# Editing a nanobody against a DsrE/DsrF-like protein

The target is a DsrE/DsrF-like family protein from Eubacteriales.

Target sequence: MELMKVVFHINEIDKWKTVLANTNNFIKDIGKENVKVEIVANGAAVLIFATSDQNKKNIEIDEISRLSTIGVKINLCKNSLIGFDINDTTLPEYTEVVPSAITKLVKLQMEGYAYIKP

Starting nanobody, numbered sequentially along the chain: EVQLLESGGGEVQPGGSLRLSCAASGFTFRTVAWSWYRQAPGKQREWVSEIYSNGYTRYAESVKGRFTISRDNAKNTLYLQMSSLRAEDTAVYYCAKLDLTEGGQYLKHWGQGTLVTVKP

Folding the sequences together gives this model.
């Protein structure tokens, strides 16, 4: 069976809830063994890992962690992290820092990932 | 040692305004963000607002449009301009500062709080 591949692009911190719900629905509908899912975050979306808003930390961070354990790749734009003075070494181990979100998005689309920005 | 001192609390009528200040002293390698929290009697401390080193701001939904966070880097002071105050805004307001050390660890510093009372 050919894998269904999707990349979700997020650039606003308040969109994480929607992206996570969409990711869960896609995996549930198709089955985790039949998908490849990547999330690429840039701009203010990277603040999910640095915000003091405890409600977001307790809910959305836990969900991001859970999705990473079932194979969802979490990509964070280095340029965005620099812009907010976020140190890479303090990010969860499951995250990957990419030099540029745009370049990563282009590469994934060239590899056959469908692009969705909710 | 970083110390944070809040001021500007007091009693106010509904619909009124107050400006809270938080003055920081002590050495900081790098400040990542400043935040305001509040704690009403019998409730958990809740996040209110934050401002990041690049000027980006965020607000809790309950205060959007009524509160404005700002900072003055020359005075090393954080502000919270509160307007259209309501009884449910009554709380002790705390300033917090998230710093990054040269060793790459985050340190969060807290002030002692300032009481805001909105009269019924």
């Amino acid at each position: 069976m050919e894998l269904m591949k999707v990349v979700f692009h997020i650039n606003e911190i308040d969109k994480w809830k929607t992206v996570l719900a969409n990711t869960n629905n896609f995996i549930k509908d198709i089955g985790k063994e039949n998908v490849k899912v990547e999330i690429v975050a840039n701009g203010a979306a990277v603040l999910i890992f640095a915000t003091s808003d405890q409600n977001k930390k307790n809910i959305e961070i836990d969900e991001i962690s859970r999705l990473s354990t079932i194979g969802v790749k979490i990509n964070l734009c280095k340029n965005s992290l620099i812009g907010f003075d976020i140190n890479d070494t303090t990010l969860p181990e499951y995250t990957e820092v990419v030099p540029s979100a745009i370049t990563k998005l282009v590469k994934l689309q060239m590899e056959g990932y469908a692009y969705i920005k909710p | 040692e970083v110390q944070l001192l809040e001021s500007g609390g007091g009693e106010v009528q509904p619909g009124g305004s107050l400006r809270l200040s938080c003055a920081a002293s002590g050495f900081t390698f790098r400040t990542v963000a400043w935040s305001w929290y509040r704690q009403a009697p019998g409730k958990q401390r809740e996040w209110v607002s934050e401002i990041y080193s690049n000027g980006y701001t965020r607000y809790a939904e309950s205060v959007k449009g009524r509160f404005t966070i700002s900072r003055d880097n020359a005075k090393n002071t954080l502000y919270l301009q509160m307007s259209s105050l309501r009884a449910e805004d009554t709380a002790v307001y705390y300033c917090a500062k998230l710093d990054l050390t040269e060793g790459g660890q985050y340190l969060k510093h807290w002030g002692q709080g300032t009481l805001v009372t909105v009269k019924p």

All structures and effects on binding below are computed predictions, with no measurement behind them.

## 1. E50→N and Y106→S

This mutant combines E50→N in CDR2 with Y106→S in CDR3, and is expected to be a much weaker binder than its parent, the starting nanobody. In the parent, E50 hydrogen-bonds to target T51 and S52, including the S52 backbone, while binder Y106 rests against target T90 and hydrogen-bonds to it. The mutant has no reliable placement on the target. Both new side chains are shorter and may fall short of these partners, but their effects cannot be separated.

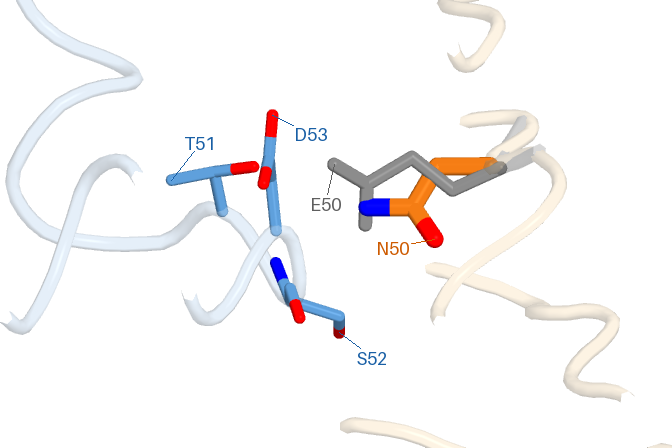
E50→N overlaid on the parent's pose, with the old side chain gray, the new one orange and target T51, S52 and D53 blue. Throughout, dashed lines are the polar contacts of just the one model drawn; the description keeps to bonds found in a majority of the models.

## 2. E50→Y

On its own, E50→Y is predicted to weaken binding greatly. Glutamate's carboxylate is well suited to accepting hydrogen bonds from the hydroxyls of target T51 and S52 and from a backbone amide. Tyrosine offers a bulky ring and a neutral hydroxyl, which probably cannot reproduce that network. No dependable complex emerges.

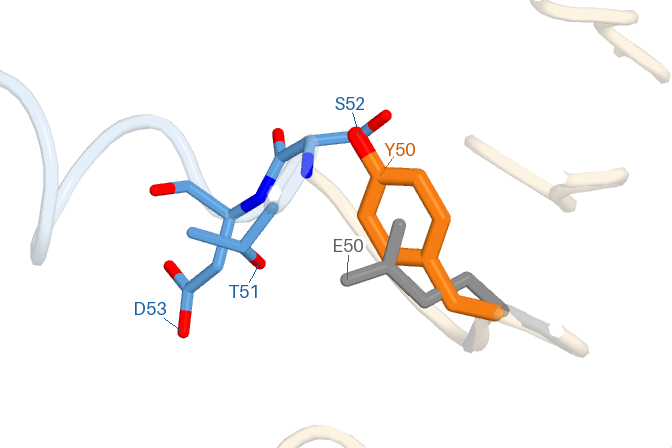
E50→Y on the parent's pose, beside target T51, S52 and D53.

## 3. Y52→R

The CDR2 edit Y52→R is predicted to destabilize the complex severely. The parent's tyrosine lies against target L47 and F84, a hydrophobic patch. The mutant's binding geometry is uncertain, but a flexible, charged arginine is presumably costly to bury where a flat ring fits.

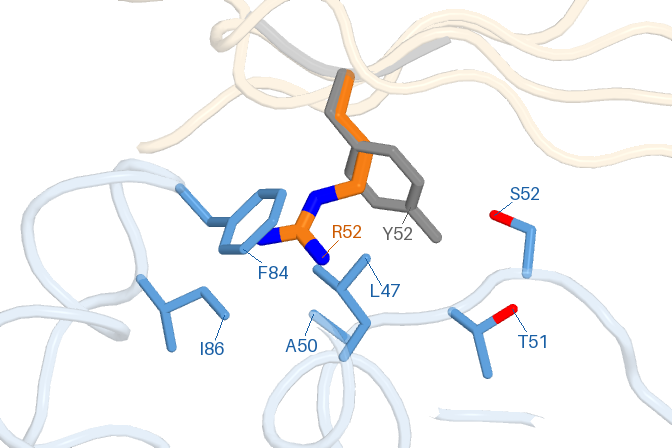
Y52→R on the parent's pose, among target L47, A50, T51, S52, F84 and I86.

## 4. Y56→N and L98→T

With Y56→N in CDR2 and L98→T in CDR3, the mutant is far inferior by the score. In the parent, Y56 covers target A44, L47 and F84, whereas binder L98 only grazes target A50. Both replacements are smaller and more polar, and the mutant cannot be positioned with confidence. Losing the ring is the likelier cause, although this pair does not isolate it.

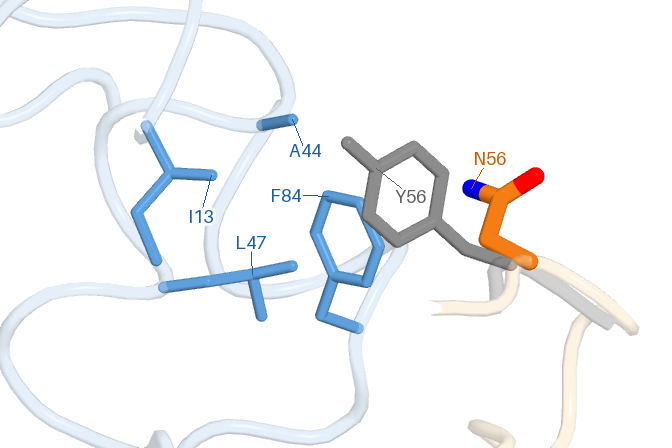
Y56→N on the parent's pose, near target I13, A44, L47 and F84.

## 5. R58→K and Y106→S

Pairing R58→K in CDR2 with Y106→S is expected to reduce affinity sharply. Binder R58 touches target I13, forms salt bridges with target D14 and D53, and hydrogen-bonds to target T51, though it also lies near the like charge of target K56. Lysine keeps the charge without arginine's branched tip, and serine removes the ring that meets target T90. With no trustworthy structure for the mutant, either edit could be responsible.

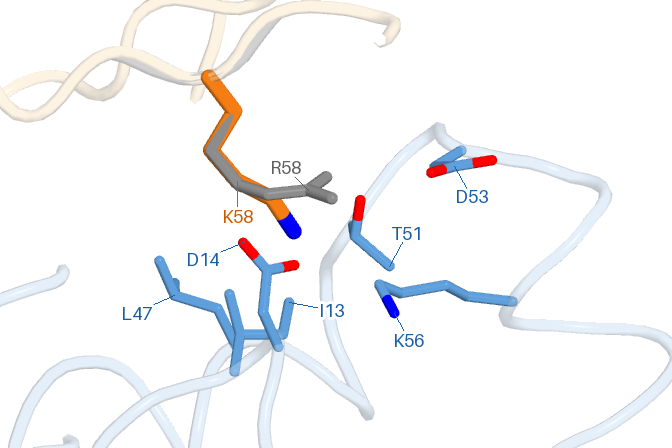
R58→K on the parent's pose, with target I13, D14, L47, T51, D53 and K56.

## 6. Y56→V

The single edit Y56→V is expected to give a much weaker binder. Valine is hydrophobic but short, and probably cannot span target A44, L47 and F84 as tyrosine does. No reliable arrangement is found, which suggests that this position needs reach and surface area as well as nonpolar character.

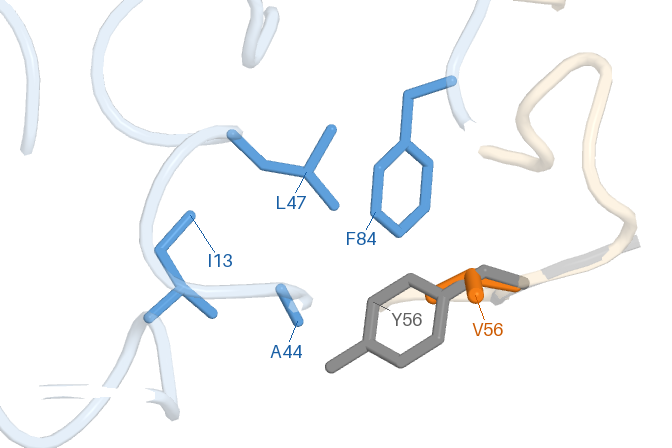
Y56→V on the parent's pose, facing target I13, A44, L47 and F84.

## 7. E50→L

E50→L is predicted to destabilize the complex greatly. Leucine is roughly the size of glutamate, but its side chain cannot hydrogen-bond to target T51 or S52, and the mutant lacks a well-defined binding mode. Taken with E50→Y, this suggests that losing the carboxylate is costly even without much added bulk.

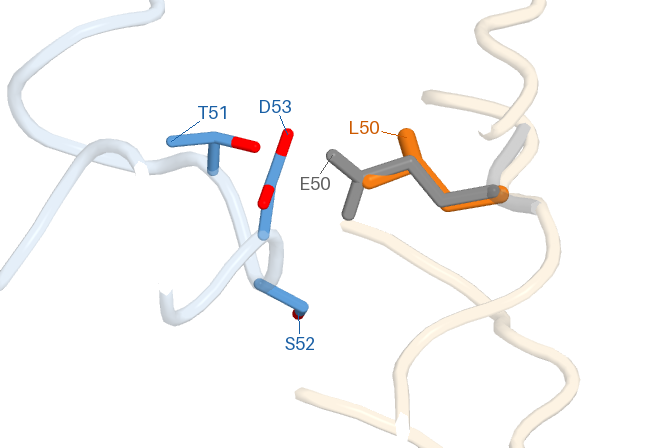
E50→L on the parent's pose, next to target T51, S52 and D53.

## 8. R30→K and R58→W

The mutant carrying R30→K in CDR1 and R58→W is far inferior to the parent by the score. Binder R30 forms a salt bridge with target D85, which lysine could in principle retain. Tryptophan at 58 cannot pair with the charges of target D14 and D53, and its rigid rings may crowd the site. The mutant's placement is too uncertain to assign the loss to either edit.

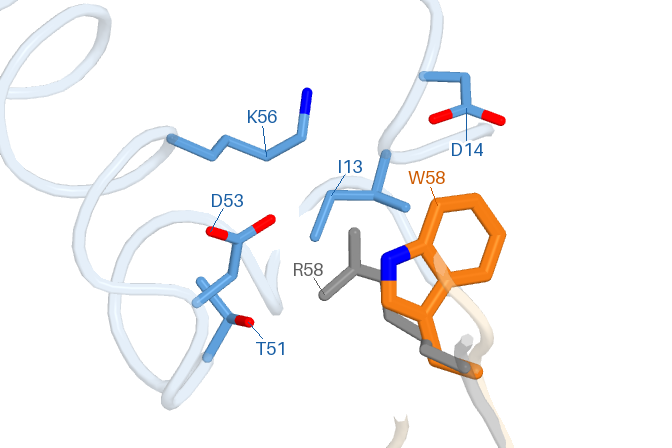
R58→W with target I13, D14, T51, D53 and K56.

## 9. V32→Q and E50→T

Together, V32→Q in CDR1 and E50→T are predicted to weaken binding drastically. The parent's V32 makes only glancing contact with target F84 and D85. Threonine at 50 can form hydrogen bonds, but is neutral and probably too short to engage target T51 and S52 as glutamate does. That reading fits the other edits at 50, though no firm structure supports it and glutamine at 32 may contribute.

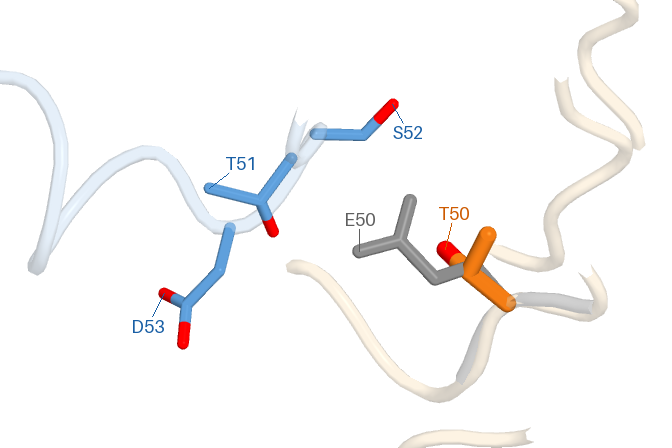
E50→T on the parent's pose, alongside target T51, S52 and D53.

## 10. Y52→F and Y56→G

Y52→F with Y56→G is expected to reduce affinity greatly. Both parental tyrosines press against target L47 and F84, and the mutant finds no convincing fit. Phenylalanine removes only a hydroxyl, whereas glycine removes the whole side chain and loosens the backbone. Given the result for Y56→V, glycine is the more plausible cause, and the effect of Y52→F alone remains unknown.

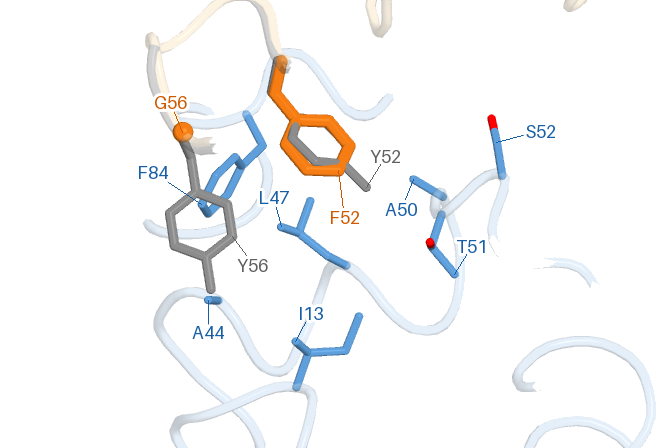
Y52→F and Y56→G on the parent's pose, with target I13, A44, L47, A50, T51, S52 and F84.

## 11. R58→L and E102→R

Combining R58→L with E102→R in CDR3 is predicted to strengthen binding. Leucine keeps the contact with target I13 and gives up arginine's salt bridges and hydrogen bond. It also removes the positive charge near target K56, so compact nonpolar packing with less repulsion may compensate. Binder position 102 has no persistent target contact before or after, but its charge reversal could still matter.

Elsewhere, binder V32 settles against target D85, and the backbone of binder G104 bonds to target N87. At target S52, binder S35 loses its hydrogen bond, and binder Y37 trades its packing and backbone bond for a bond to the side chain. This mutant becomes the parent.

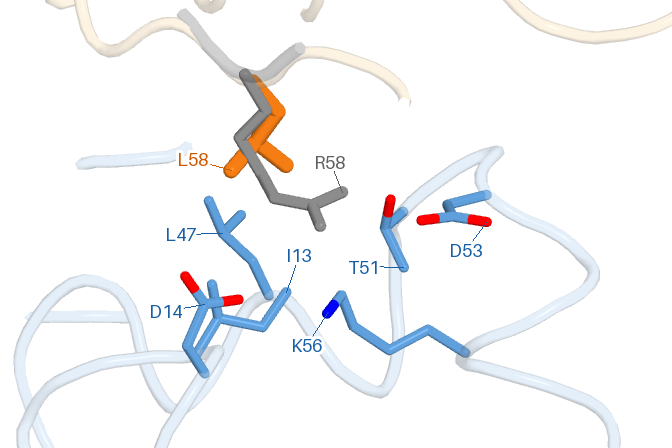
R58→L among target I13, D14, L47, T51, D53 and K56.

## 12. Y52→W

Y52→W, made in the new parent, is expected to enhance affinity. Tryptophan retains the contacts with target L47 and F84 and extends to target A50, so its larger ring system probably covers the hydrophobic patch more fully. Nearby, binder E50 gains packing against target T51 and loses a hydrogen bond to target S52. The edit is carried forward.

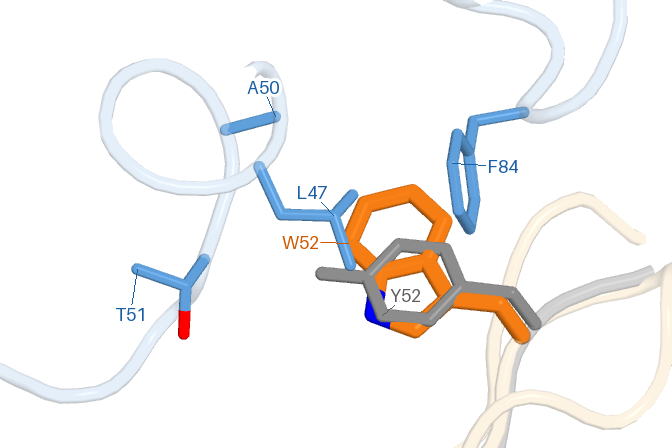
Y52→W against target L47, A50, T51 and F84.

## 13. W34→M and K108→L

W34→M in CDR1 and K108→L in CDR3 are jointly predicted to stabilize the complex. Their own contacts do not explain why: position 34 has no lasting contact with the target, and position 108 only brushes target S52, before and after.

The binder does shift on the target. Its S35, Y37 and W47 gain hydrogen bonds to target S52, with Y37 reaching the backbone. Meanwhile binder R30 loses its salt bridge to target D85, binder V32 its packing there, and binder K64 a salt bridge to target D14. The benefit may come indirectly from this repositioning, and both edits pass into the parent.

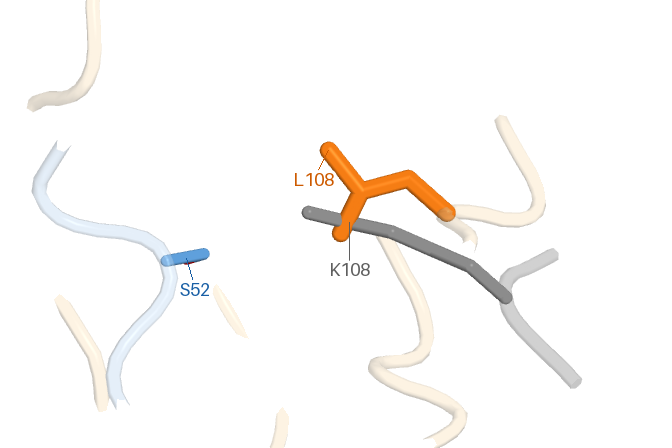
K108→L near target S52, with the earlier binder overlaid on the new pose.

## 14. W52→I

The W52→I mutant is expected to be a weaker binder. In the current parent, W52 spans target L47, A50, F84 and I86, of which isoleucine reaches only L47 and F84. Binder W47 also loses its hydrogen bond to target S52, binder S53 its bond to the target F84 backbone, and binder N54 its packing against target G83. The salt bridge from binder K64 to target D14 returns, but apparently cannot make up for the smaller footprint. The parent keeps tryptophan.

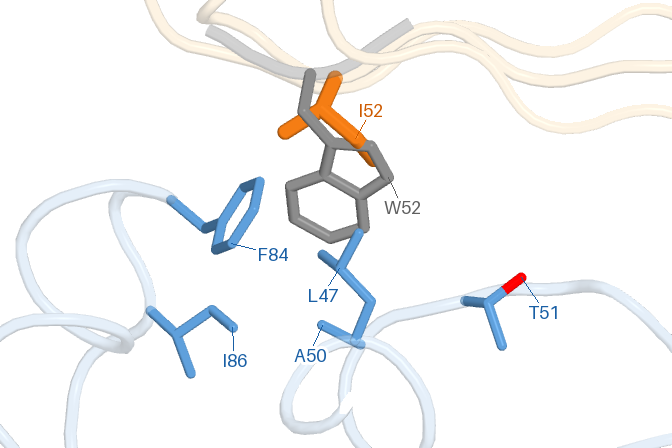
W52→I with target L47, A50, T51, F84 and I86.

## 15. L100→V

In CDR3, L100→V is predicted to weaken binding. Leucine nestles against target A50, I86 and T90, while valine, one carbon shorter, touches only T90. The extra reach probably lets L100 help cover the nonpolar surface it shares with binder W52. Leucine is retained.

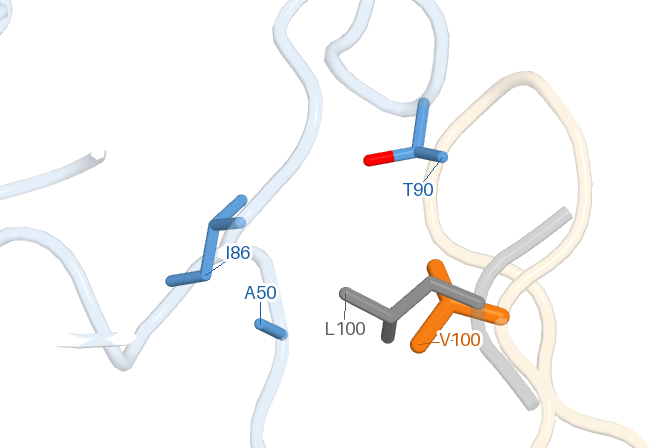
L100→V beside target A50, I86 and T90.

## 16. E50→D and L108→P

With E50→D and L108→P, the mutant is far inferior by the score. Aspartate preserves the hydrogen bonds to target T51 and S52, although its packing moves from T51 to S52. Proline loses leucine's faint contact with target S52. Binder Y37 and W47 lose hydrogen bonds to that serine and binder N54 loses packing on target G83, while binder Y37 and W52 gain packing on target S52 and T51, respectively.

The shorter acid may distort the surrounding network, or proline may strain CDR3, and this mutant cannot distinguish the two. Neither edit is kept.

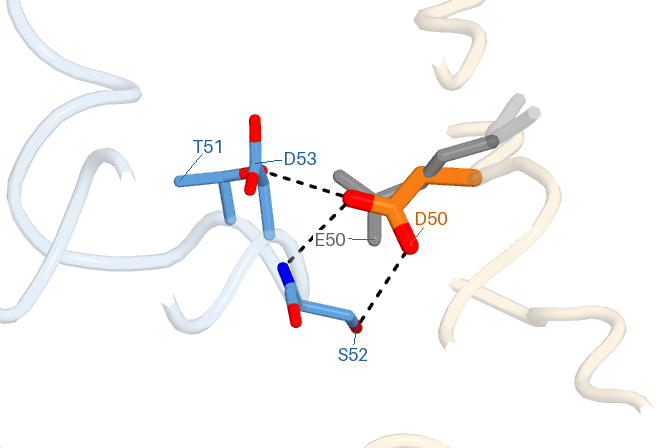
E50→D with target T51, S52 and D53.

## What the predictions favor

The best design of the series is mutant 13, which carries W34→M, Y52→W, R58→L, E102→R and K108→L. It is far superior to the start by the score, and its interface is predicted with confidence.

Final sequence: EVQLLESGGGEVQPGGSLRLSCAASGFTFRTVAMSWYRQAPGKQREWVSEIWSNGYTLYAESVKGRFTISRDNAKNTLYLQMSSLRAEDTAVYYCAKLDLTRGGQYLLHWGQGTLVTVKP

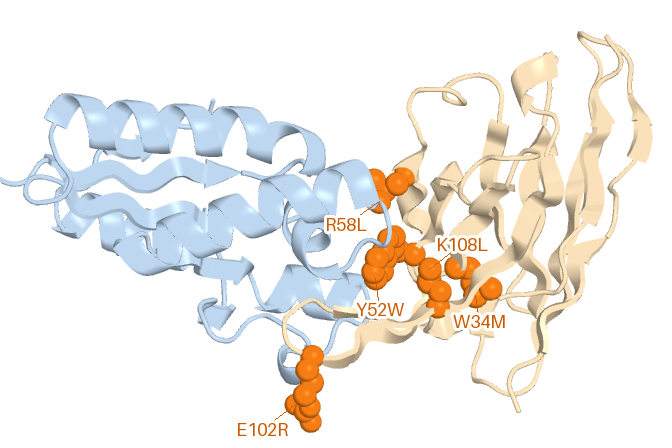
The whole final complex, with the target pale blue, the binder pale orange and side chains that differ from the start as orange spheres.

The predictions favor a binder that satisfies a polar site and a neighboring hydrophobic patch. At target T51 and S52, they favor glutamate at binder position 50, supported by hydrogen bonds from binder S35 and the framework residues Y37 and W47. Over target A44, L47, A50, F84 and I86, they favor broad aromatic rings and sufficient reach, supplied by binder W52, Y56 and L100. Binder S53 and N54 add hydrogen bonds along target G83 to D85, and the CDR3 backbone bonds to target K57 and T90.

Leucine at binder position 58 appears to suit target I13, although it, like M34, R102 and L108, is assessed only as part of a pair. Salt bridges seem dispensable, since the final interface has none. The edits to avoid are those that neutralize position 50, put a charged or smaller aliphatic side chain at 52, remove the ring at 56, or shorten 100, as well as the combination of aspartate at 50 with proline at 108.